# A minibinder against the ribonuclease P protein component

The surface this binder covers is rich in positive charge. Arginines and lysines project from the target's helices and loops, around an exposed strand edge and a few hydrophobic side chains. The target is the ribonuclease P protein component from Microbacteriaceae, and the binder is a 73-residue miniprotein with four strands and a helix.

Target sequence: MLTRANRIIAGSDYRRVSRRGRRTAGKFAVVSVVSPSTAGVPRFGFIITRKIGGAVVRNRVRRRMKAIARSLVDQGMPARDVVVRALPAAVSADWASLHHEIEAAAMGSMK

Starting binder sequence: EIPILLKFEISYIEDGEYFRVEVNVFLDEDGYYVVEIMYLNDEDLDVYIYIDFTKDELIEYLKYLLEKAKKNQ

Computed backbone of the complex, before any changes:
């Protein structure tokens, strides 16, 4: 689990980041990034499309995204607000491909 | 199947905007509570939003939602 400081909690923050952030659409996820984070530390939020499947399937995808986010925070990523929206293809993604896609989007250059 | 501990619908105003949401709460295997939110009145959000909480954080969050809903009355 991410620490409280690294979690996006407020609905307004989710909406702000997902709608106004720099968006990278990949095969497995759409990653929205606002830099710098208003919190001064990296923060993650998770969104899963309804099309992915039932509760068990969605929870499995969520846990994988959470683990990736924790890994990026532990690596010392820049203080950014990041919302990861999983797409249906994420259900069958191998872990390394999913991790690489999210990492590249979350830690890539901002203009 | 994941047992749902709480399931409810609530409406509230946040930052001058009206929201109607379905909220599901379950306990994840790591011992933390997960709040799953679906926005019912926002056609642009075809998604579930997830927030992880400790028990105390969950209680604070649920109180916060109830207080916002009371102000809608």
């Amino acid at each position: 689990m991410l620490t409280r400081a690294n979690r996006i909690i407020a609905g307004s923050d989710y909406r702000r980041v997902s709608r106004r952030g720099r968006r990278t659409a990949g095969k497995f996820a759409v990653v929205s990034v606002v830099s710098p984070s208003t919190a001064g530390v990296p923060r993650f939020g998770f969104i899963i499309t309804r099309k992915i499947g039932g509760a068990v399937v969605r929870n499995r995808v969520r846990r994988r995204m959470k683990a990736i986010a924790r890994s990026l925070v532990d690596q010392g990523m820049p203080a950014r607000d990041v919302v990861v929206r999983a797409l249906p293809a994420a259900v069958s993604a191998d872990w390394a491909s999913l991790h690489h896609e999210i990492e590249a989007a979350a830690m890539g250059s901002m203009k | 199947e994941i047992p749902i501990l709480l399931k409810f619908e609530i409406s509230y105003i946040e930052d001058g905007e009206y929201f109607r949401v379905e909220v599901n709460v379950f306990l994840d295997e790591d011992g933390y509570y997960v709040v799953e939110i679906m926005y019912l009145n926002d056609e642009d959000l075809d998604v579930y939003i997830y927030i992880d909480f400790t028990k105390d954080e969950l209680i604070e969050y649920l109180k916060y939602l109830l207080e916002k809903a009371k102000k809608n009355q």

All structures and outcomes here come from computation, and none has been measured in an experiment. Each trial makes a mutation in the reference, meaning the best design so far, and is judged against it.

## p.Glu14Thr

After p.Glu14Thr, in the binder's first strand, how well does it bind? Probably far less well than before, according to the prediction.

The glutamate forms a salt bridge with the target's Arg15. Threonine, short and uncharged, makes no lasting contact with the target. The size of the drop suggests that this charge pair is an important anchor, and Glu14 stays.

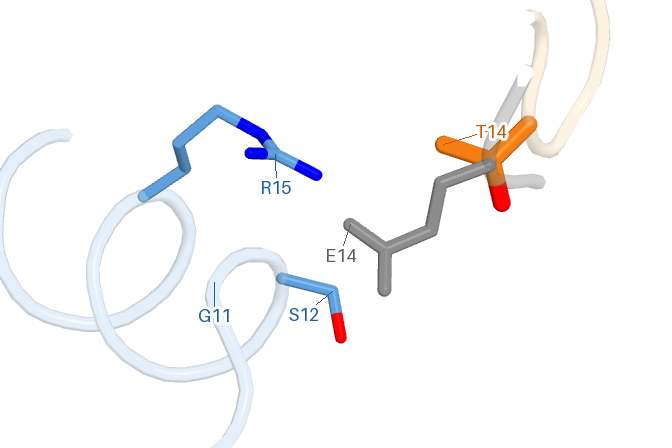
The p.Glu14Thr site beside the target's Gly11, Ser12 and Arg15, with the old side chain gray, the new one orange and target residues blue. Dashes in these pictures mark polar contacts in a single prediction; only those that persist from model to model count as bonds in the text.

## p.Asp46Ala

Does the p.Asp46Ala variant, altered in the loop before the fourth strand, hold the target more tightly than the reference? No, its predicted binding is weaker.

Aspartate meets the target's Arg50 through both a backbone hydrogen bond and a salt bridge. Alanine keeps the backbone bond and rests against the arginine, but cannot pair with its charge. A new salt bridge from binder Glu17 to target Arg19 apparently fails to compensate, so the aspartate is kept.

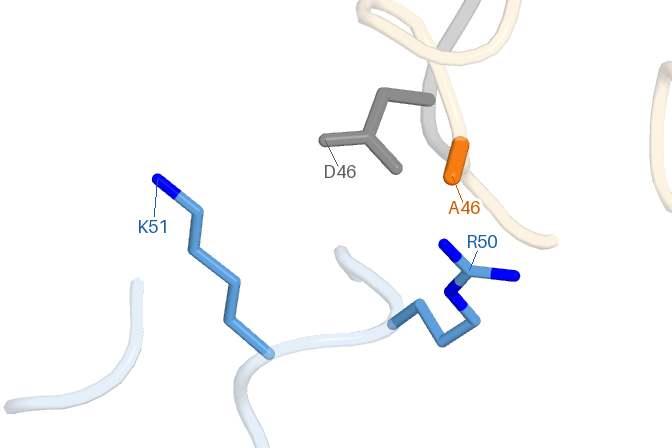
The p.Asp46Ala site with the target's Arg50 and Lys51.

## p.Phe19Leu

Is the binder improved by p.Phe19Leu, in its second strand? It appears not; predicted binding hardly changes.

Leucine lies against the target's Arg15, as phenylalanine does, so an aliphatic side chain seems adequate in this setting. Elsewhere, binder Glu17 gains salt bridges to target Arg15 and Arg19, and binder Ile51 meets target Tyr14, while binder Tyr61 leaves target Ile9. With no net gain, the reference stands.

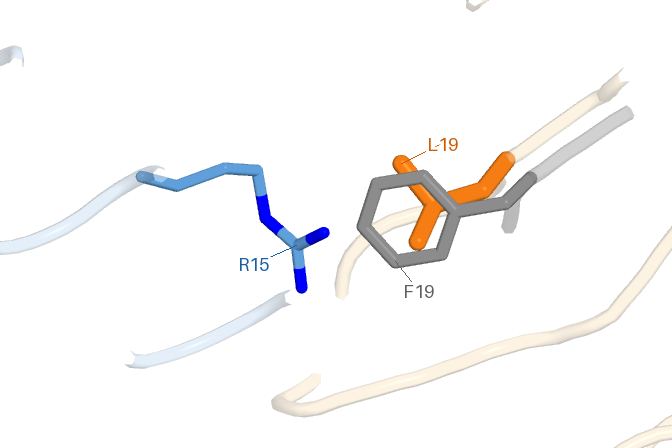
The p.Phe19Leu site with the target's Arg15.

## p.Leu45Glu

How does p.Leu45Glu, in the loop before the fourth strand, compare with the reference? It is predicted to bind much more weakly.

The leucine has no regular partner on the target. Glutamate finds a hydrogen bond to target Thr49 and a salt bridge to target Arg85, which sounds attractive. But binder Glu14 and Phe19 both lose target Arg15, and binder Phe26 loses target Asn59. The new pairing may draw the binder away from more valuable contacts, and it is not adopted.

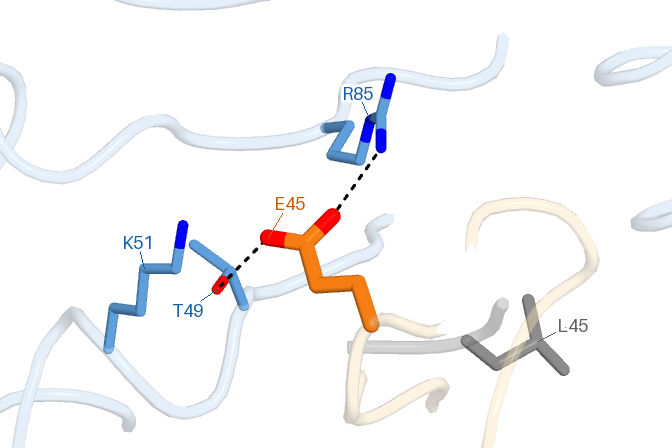
The p.Leu45Glu site with the target's Thr49, Lys51 and Arg85, the old binder superimposed on the new pose.

## p.Tyr61Val

Is p.Tyr61Val, in the binder's helix, a help, a hindrance or neither? A serious hindrance, by prediction.

Tyrosine rests on Ile9 in a target loop. With valine, the binder cannot be placed reliably, so there are no new contacts to interpret. Something that tyrosine supplies, at the interface or within the binder, seems to be missing. Tyr61 remains.

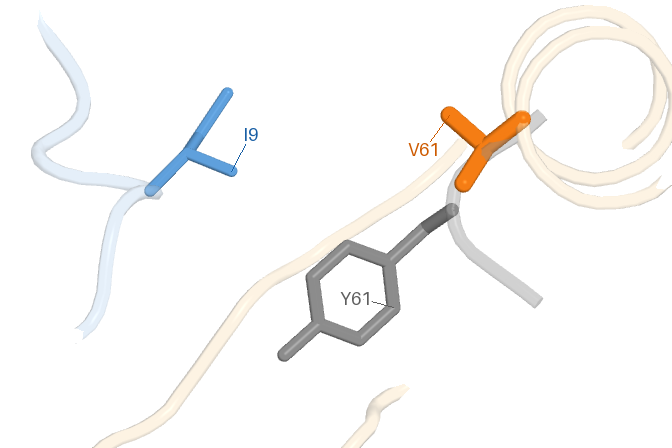
The p.Tyr61Val variant superimposed on the earlier pose, with the target's Ile9.

## p.Glu57Gln

How well does the binder do after p.Glu57Gln, also in the helix? Its expected binding is far poorer.

Glutamate lies against the target's Arg4 and forms a salt bridge with its Arg7. Glutamine has nearly the same shape without the charge, and yields no trustworthy arrangement of the complex. That points to the charge as the useful feature beside these arginines, and the glutamate stays.

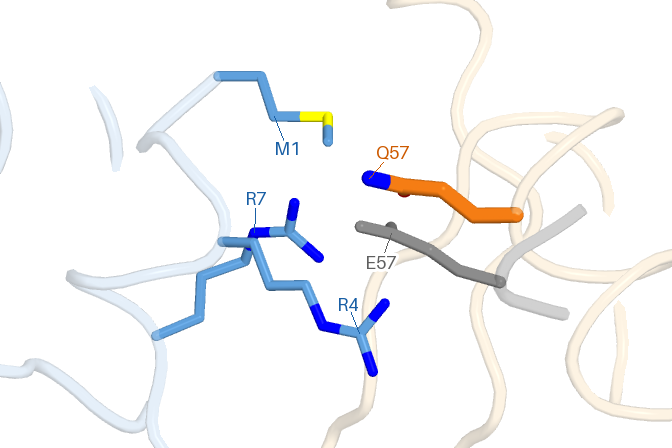
The p.Glu57Gln variant superimposed on the earlier pose, with the target's Met1, Arg4 and Arg7.

## p.Glu1Gln

Does p.Glu1Gln, at the binder's N-terminus, tighten its hold on the target? No, computed binding is essentially unchanged.

Both side chains only graze the target's Val56. The substitution that is so costly at position 57 seems harmless where the acid has no charged partner. The reference is unchanged.

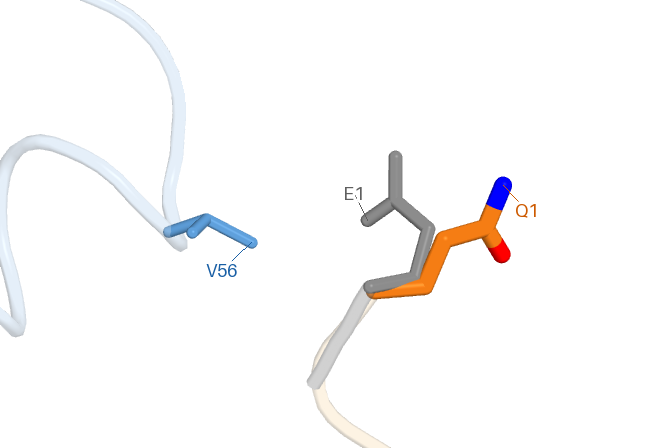
The p.Glu1Gln site with the target's Val56.

## p.Tyr50Gly

Does p.Tyr50Gly, in the fourth strand, improve the binder? It appears so: predicted binding is stronger.

The tyrosine packs against target Ile48 and Arg62 and hydrogen-bonds to target Arg58, while its backbone bonds to target Tyr14 and Phe46. Glycine retains only the backbone pairing with Phe46. Meanwhile, binder Asp30 switches its salt bridge from target Lys66 to Arg63, and binder Thr54 reaches target Met1.

The contacts alone do not explain the gain. Perhaps the bulky ring crowds the interface and its removal lets the proteins settle together. This variant becomes the reference.

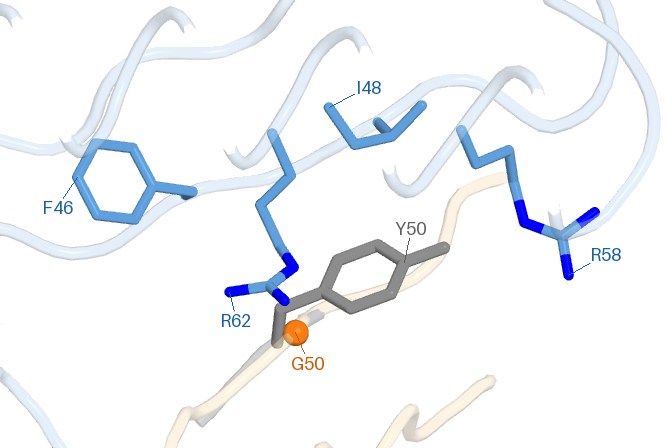
The p.Tyr50Gly site with the target's Phe46, Ile48, Arg58 and Arg62.

## p.Tyr32Gly

How does p.Tyr32Gly, in the third strand, bind compared with the new reference? More weakly, the prediction says.

Tyrosine packs against the target's Met1, and glycine leaves nothing to do that job. Binder Glu17 gains a salt bridge to target Arg19, and binder Asp28 and Asp30 gain bridges to target Lys66. However, binder Asp28 loses its hydrogen bond to target Asn59, Glu29 its packing on target Arg63, and Asp46 its backbone bond to target Arg50. The ring may help steady the whole arrangement, and it is retained.

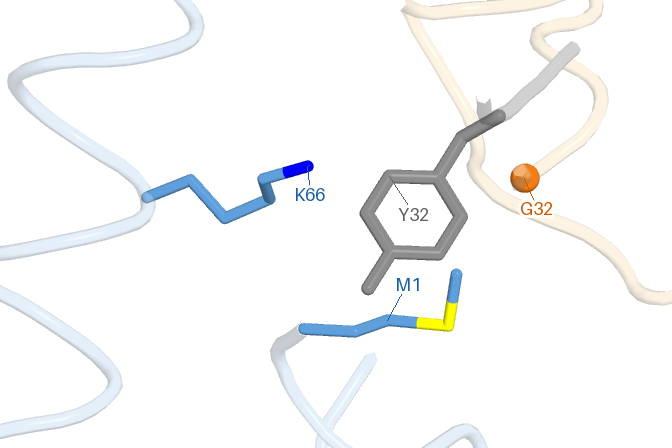
The p.Tyr32Gly site with the target's Met1 and Lys66.

## p.Tyr32His

What is the verdict on p.Tyr32His at the same position: help, hindrance or neither? Neither, really, as modelled.

Histidine preserves the packing against target Met1, although binder Thr54 loses touch with that residue. Taken with the glycine result, this suggests that a ring able to cover the methionine is enough. Tyrosine stays, since nothing is gained.

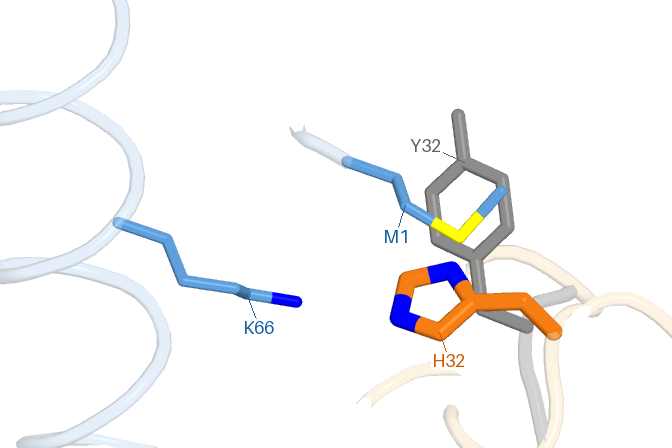
The p.Tyr32His site with the target's Met1 and Lys66.

## p.Asp28Glu

After p.Asp28Glu, in the second strand, how well does the binder bind? Probably less well, going by the computation.

In the reference, aspartate hydrogen-bonds to target Asn59 and pairs with target Arg63. The longer glutamate keeps these contacts, packs against both residues, and adds salt bridges to target Arg62 and Lys66. Yet binder Glu29 no longer packs on Arg63, and binder Thr54 leaves target Met1. The extra length may disturb its neighbors or cost more to hold in place. Asp28 is kept.

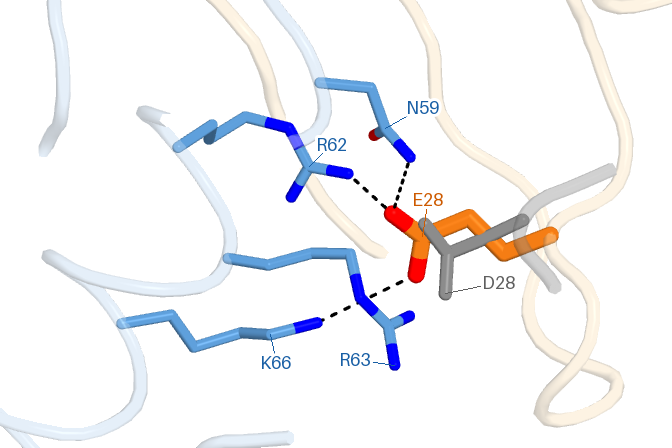
The p.Asp28Glu site with the target's Asn59, Arg62, Arg63 and Lys66.

## p.Tyr61Phe

Does the p.Tyr61Phe helix variant bind more tightly than the reference? No, it is predicted to be far weaker.

Phenylalanine keeps the ring that lies on target Ile9, yet, as with valine, no reliable complex emerges. Both replacements lack the hydroxyl, which may therefore matter, although the tyrosine's contacts with the target do not show why. Tyr61 stays.

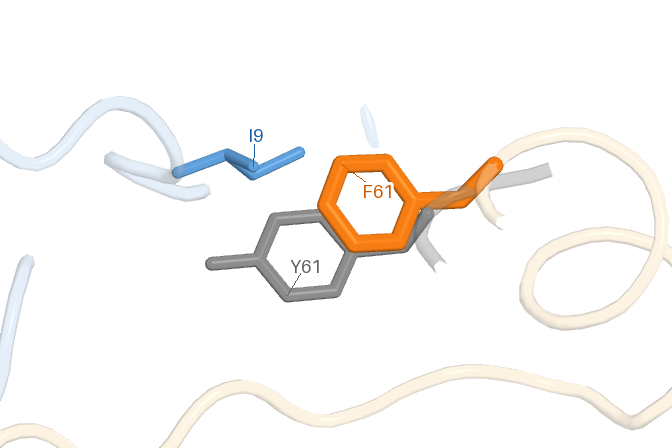
The p.Tyr61Phe variant superimposed on the earlier pose, with the target's Ile9.

## p.Tyr48Val

Is the binder improved by p.Tyr48Val, in the fourth strand? So it appears, with tighter binding predicted.

Valine preserves the tyrosine's backbone pairing with target Ile48 and its packing against target Arg50 and Arg58. Around it, binder Glu17 gains a salt bridge to target Arg19, Glu36 one to target Arg62, and Tyr39 a backbone hydrogen bond to target Arg50. Binder Val34 and Asp52 let go of target Arg62, and Thr54 of target Met1.

Valine favors strands, and its compactness may give the neighboring arginines room to find better partners. The reference now carries p.Tyr48Val/p.Tyr50Gly.

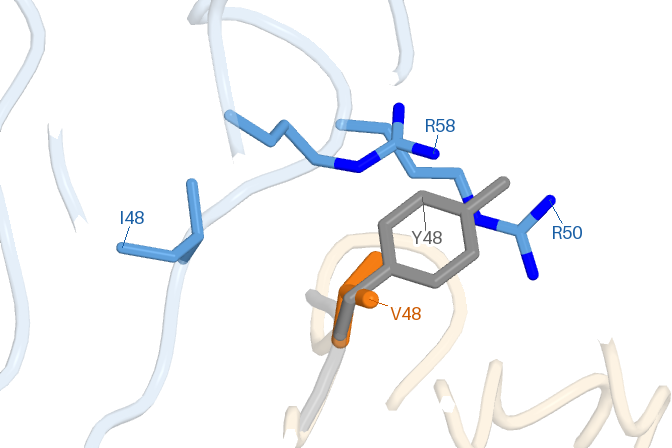
The p.Tyr48Val site with the target's Ile48, Arg50 and Arg58.

## p.Met38Phe

How does p.Met38Phe, in the third strand, compare with this reference? It is expected to bind about equally well.

Methionine lies against the target's Arg50, and phenylalanine touches both Arg50 and Arg58. The position seems to have room for a ring, but the broader contact brings no evident benefit, so methionine stays.

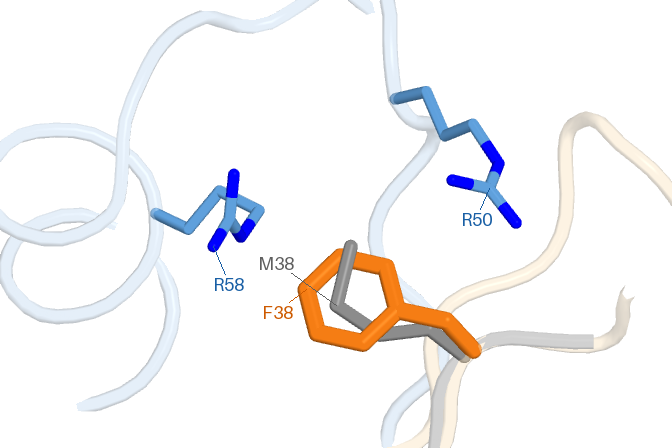
The p.Met38Phe site with the target's Arg50 and Arg58.

## p.Phe19Leu with Val48 and Gly50

In this background, is the second-strand mutation p.Phe19Leu a help, a hindrance or neither? A hindrance, the model indicates.

Leucine now only brushes the target's Arg15, where phenylalanine packs against it, and binder Tyr39 loses its backbone hydrogen bond to target Arg50. The same mutation is neutral in the starting design, so a small shift in the interface may have made the ring's reach more valuable. Phe19 is retained.

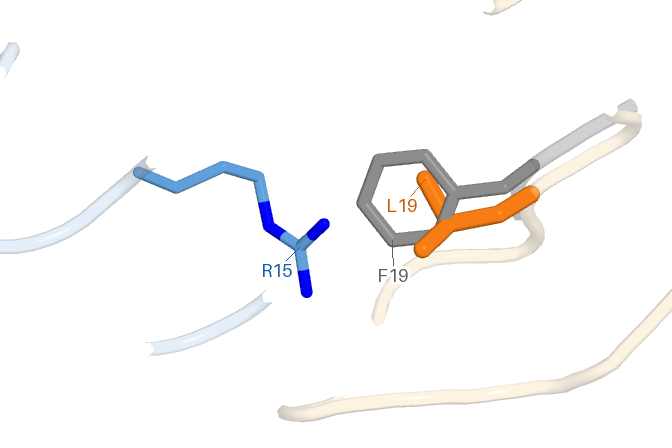
The p.Phe19Leu site in the binder carrying Val48 and Gly50, with the target's Arg15.

## p.Lys68Leu

How well does the binder fare after p.Lys68Leu, late in its helix? Far worse, in the prediction.

The lysine has no sustained contact with the target, yet with leucine the complex has no dependable pose. Interface contacts cannot explain this; an effect on the binder's own structure is one possibility. The mutation is set aside.

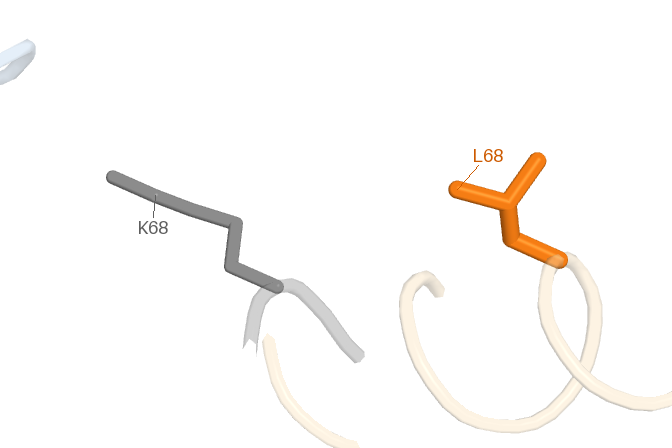
The p.Lys68Leu variant superimposed on the earlier pose, with no target residue near enough to draw.

## p.Leu45Lys

Does p.Leu45Lys, in the loop before the fourth strand, give a tighter binder? No, predicted binding stays much the same.

In this reference, Leu45 makes a backbone hydrogen bond to target Arg50, and lysine does likewise. Even a positive charge is tolerated, perhaps because it finds no new partner to shift the binder, as glutamate seems to in the starting design. Leucine remains.

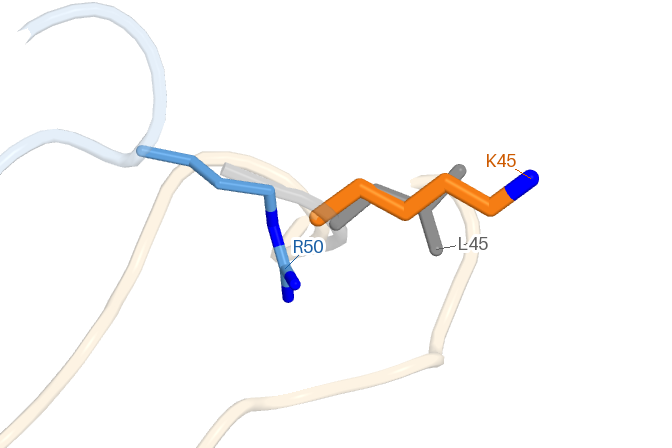
The p.Leu45Lys site with the target's Arg50.

## p.Phe53Tyr

Does p.Phe53Tyr, in the fourth strand, improve the binder? Apparently not; predicted binding falls sharply.

Phenylalanine packs against target Ile9, whereas tyrosine only skims target Arg7 and Ile9. Binder Glu14 abandons target Arg15, instead touching Ala10 and hydrogen-bonding to the backbone of Gly11 and Ser12. The bridge from binder Glu17 to target Arg19 also goes, as does the bond from binder Tyr39 to target Arg50. The added hydroxyl seems to fit poorly in this hydrophobic contact and displace the binder. Phe53 stays.

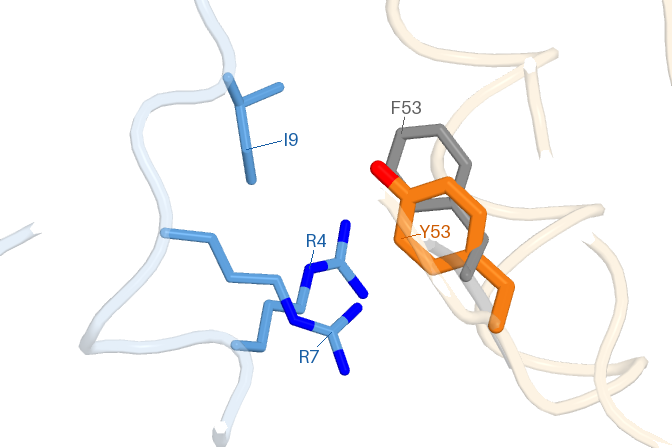
The p.Phe53Tyr site with the target's Arg4, Arg7 and Ile9.

## The resulting design

The best design is p.Tyr48Val/p.Tyr50Gly. It is predicted to bind better than the starting binder, with a confidently modelled interface.

Final binder sequence: EIPILLKFEISYIEDGEYFRVEVNVFLDEDGYYVVEIMYLNDEDLDVVIGIDFTKDELIEYLKYLLEKAKKNQ

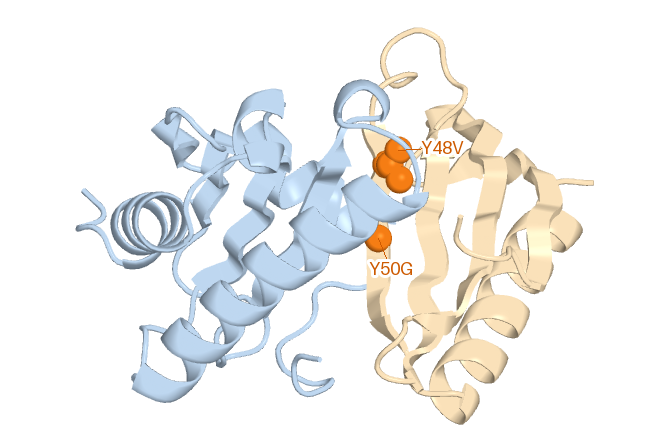
The whole final complex, with the target pale blue, the binder pale orange and the side chains that differ from the start as orange spheres.

## What does this target want from a binder?

The predictions favor acids placed precisely against the target's basic residues: binder Glu14 at target Arg15, Glu57 at target Arg7, Asp46 beside target Arg50 and Lys51, and the short Asp28 at target Asn59 and Arg63. Binder Glu17, Glu29, Asp30, Glu36 and Asp52 also form modelled salt bridges, though none is tested by mutation.

Along the fourth strand, where the binder's backbone meets the target's, they favor small residues: valine at 48 and glycine at 50. Elsewhere they favor rings, with binder Phe53 and Tyr61 on target Ile9, Phe19 on target Arg15, and tyrosine or histidine at 32 on target Met1. Binder positions 1 and 38 tolerate the substitutions tried, and 45 accepts lysine.

They argue against neutralizing the anchoring acids, lengthening Asp28, putting glutamate at 45, exchanging phenylalanine and tyrosine at 53 or 61, and replacing Lys68 with leucine. On this charged surface, an added salt bridge can accompany weaker predicted binding, so each mutation is best judged by what happens across the whole interface.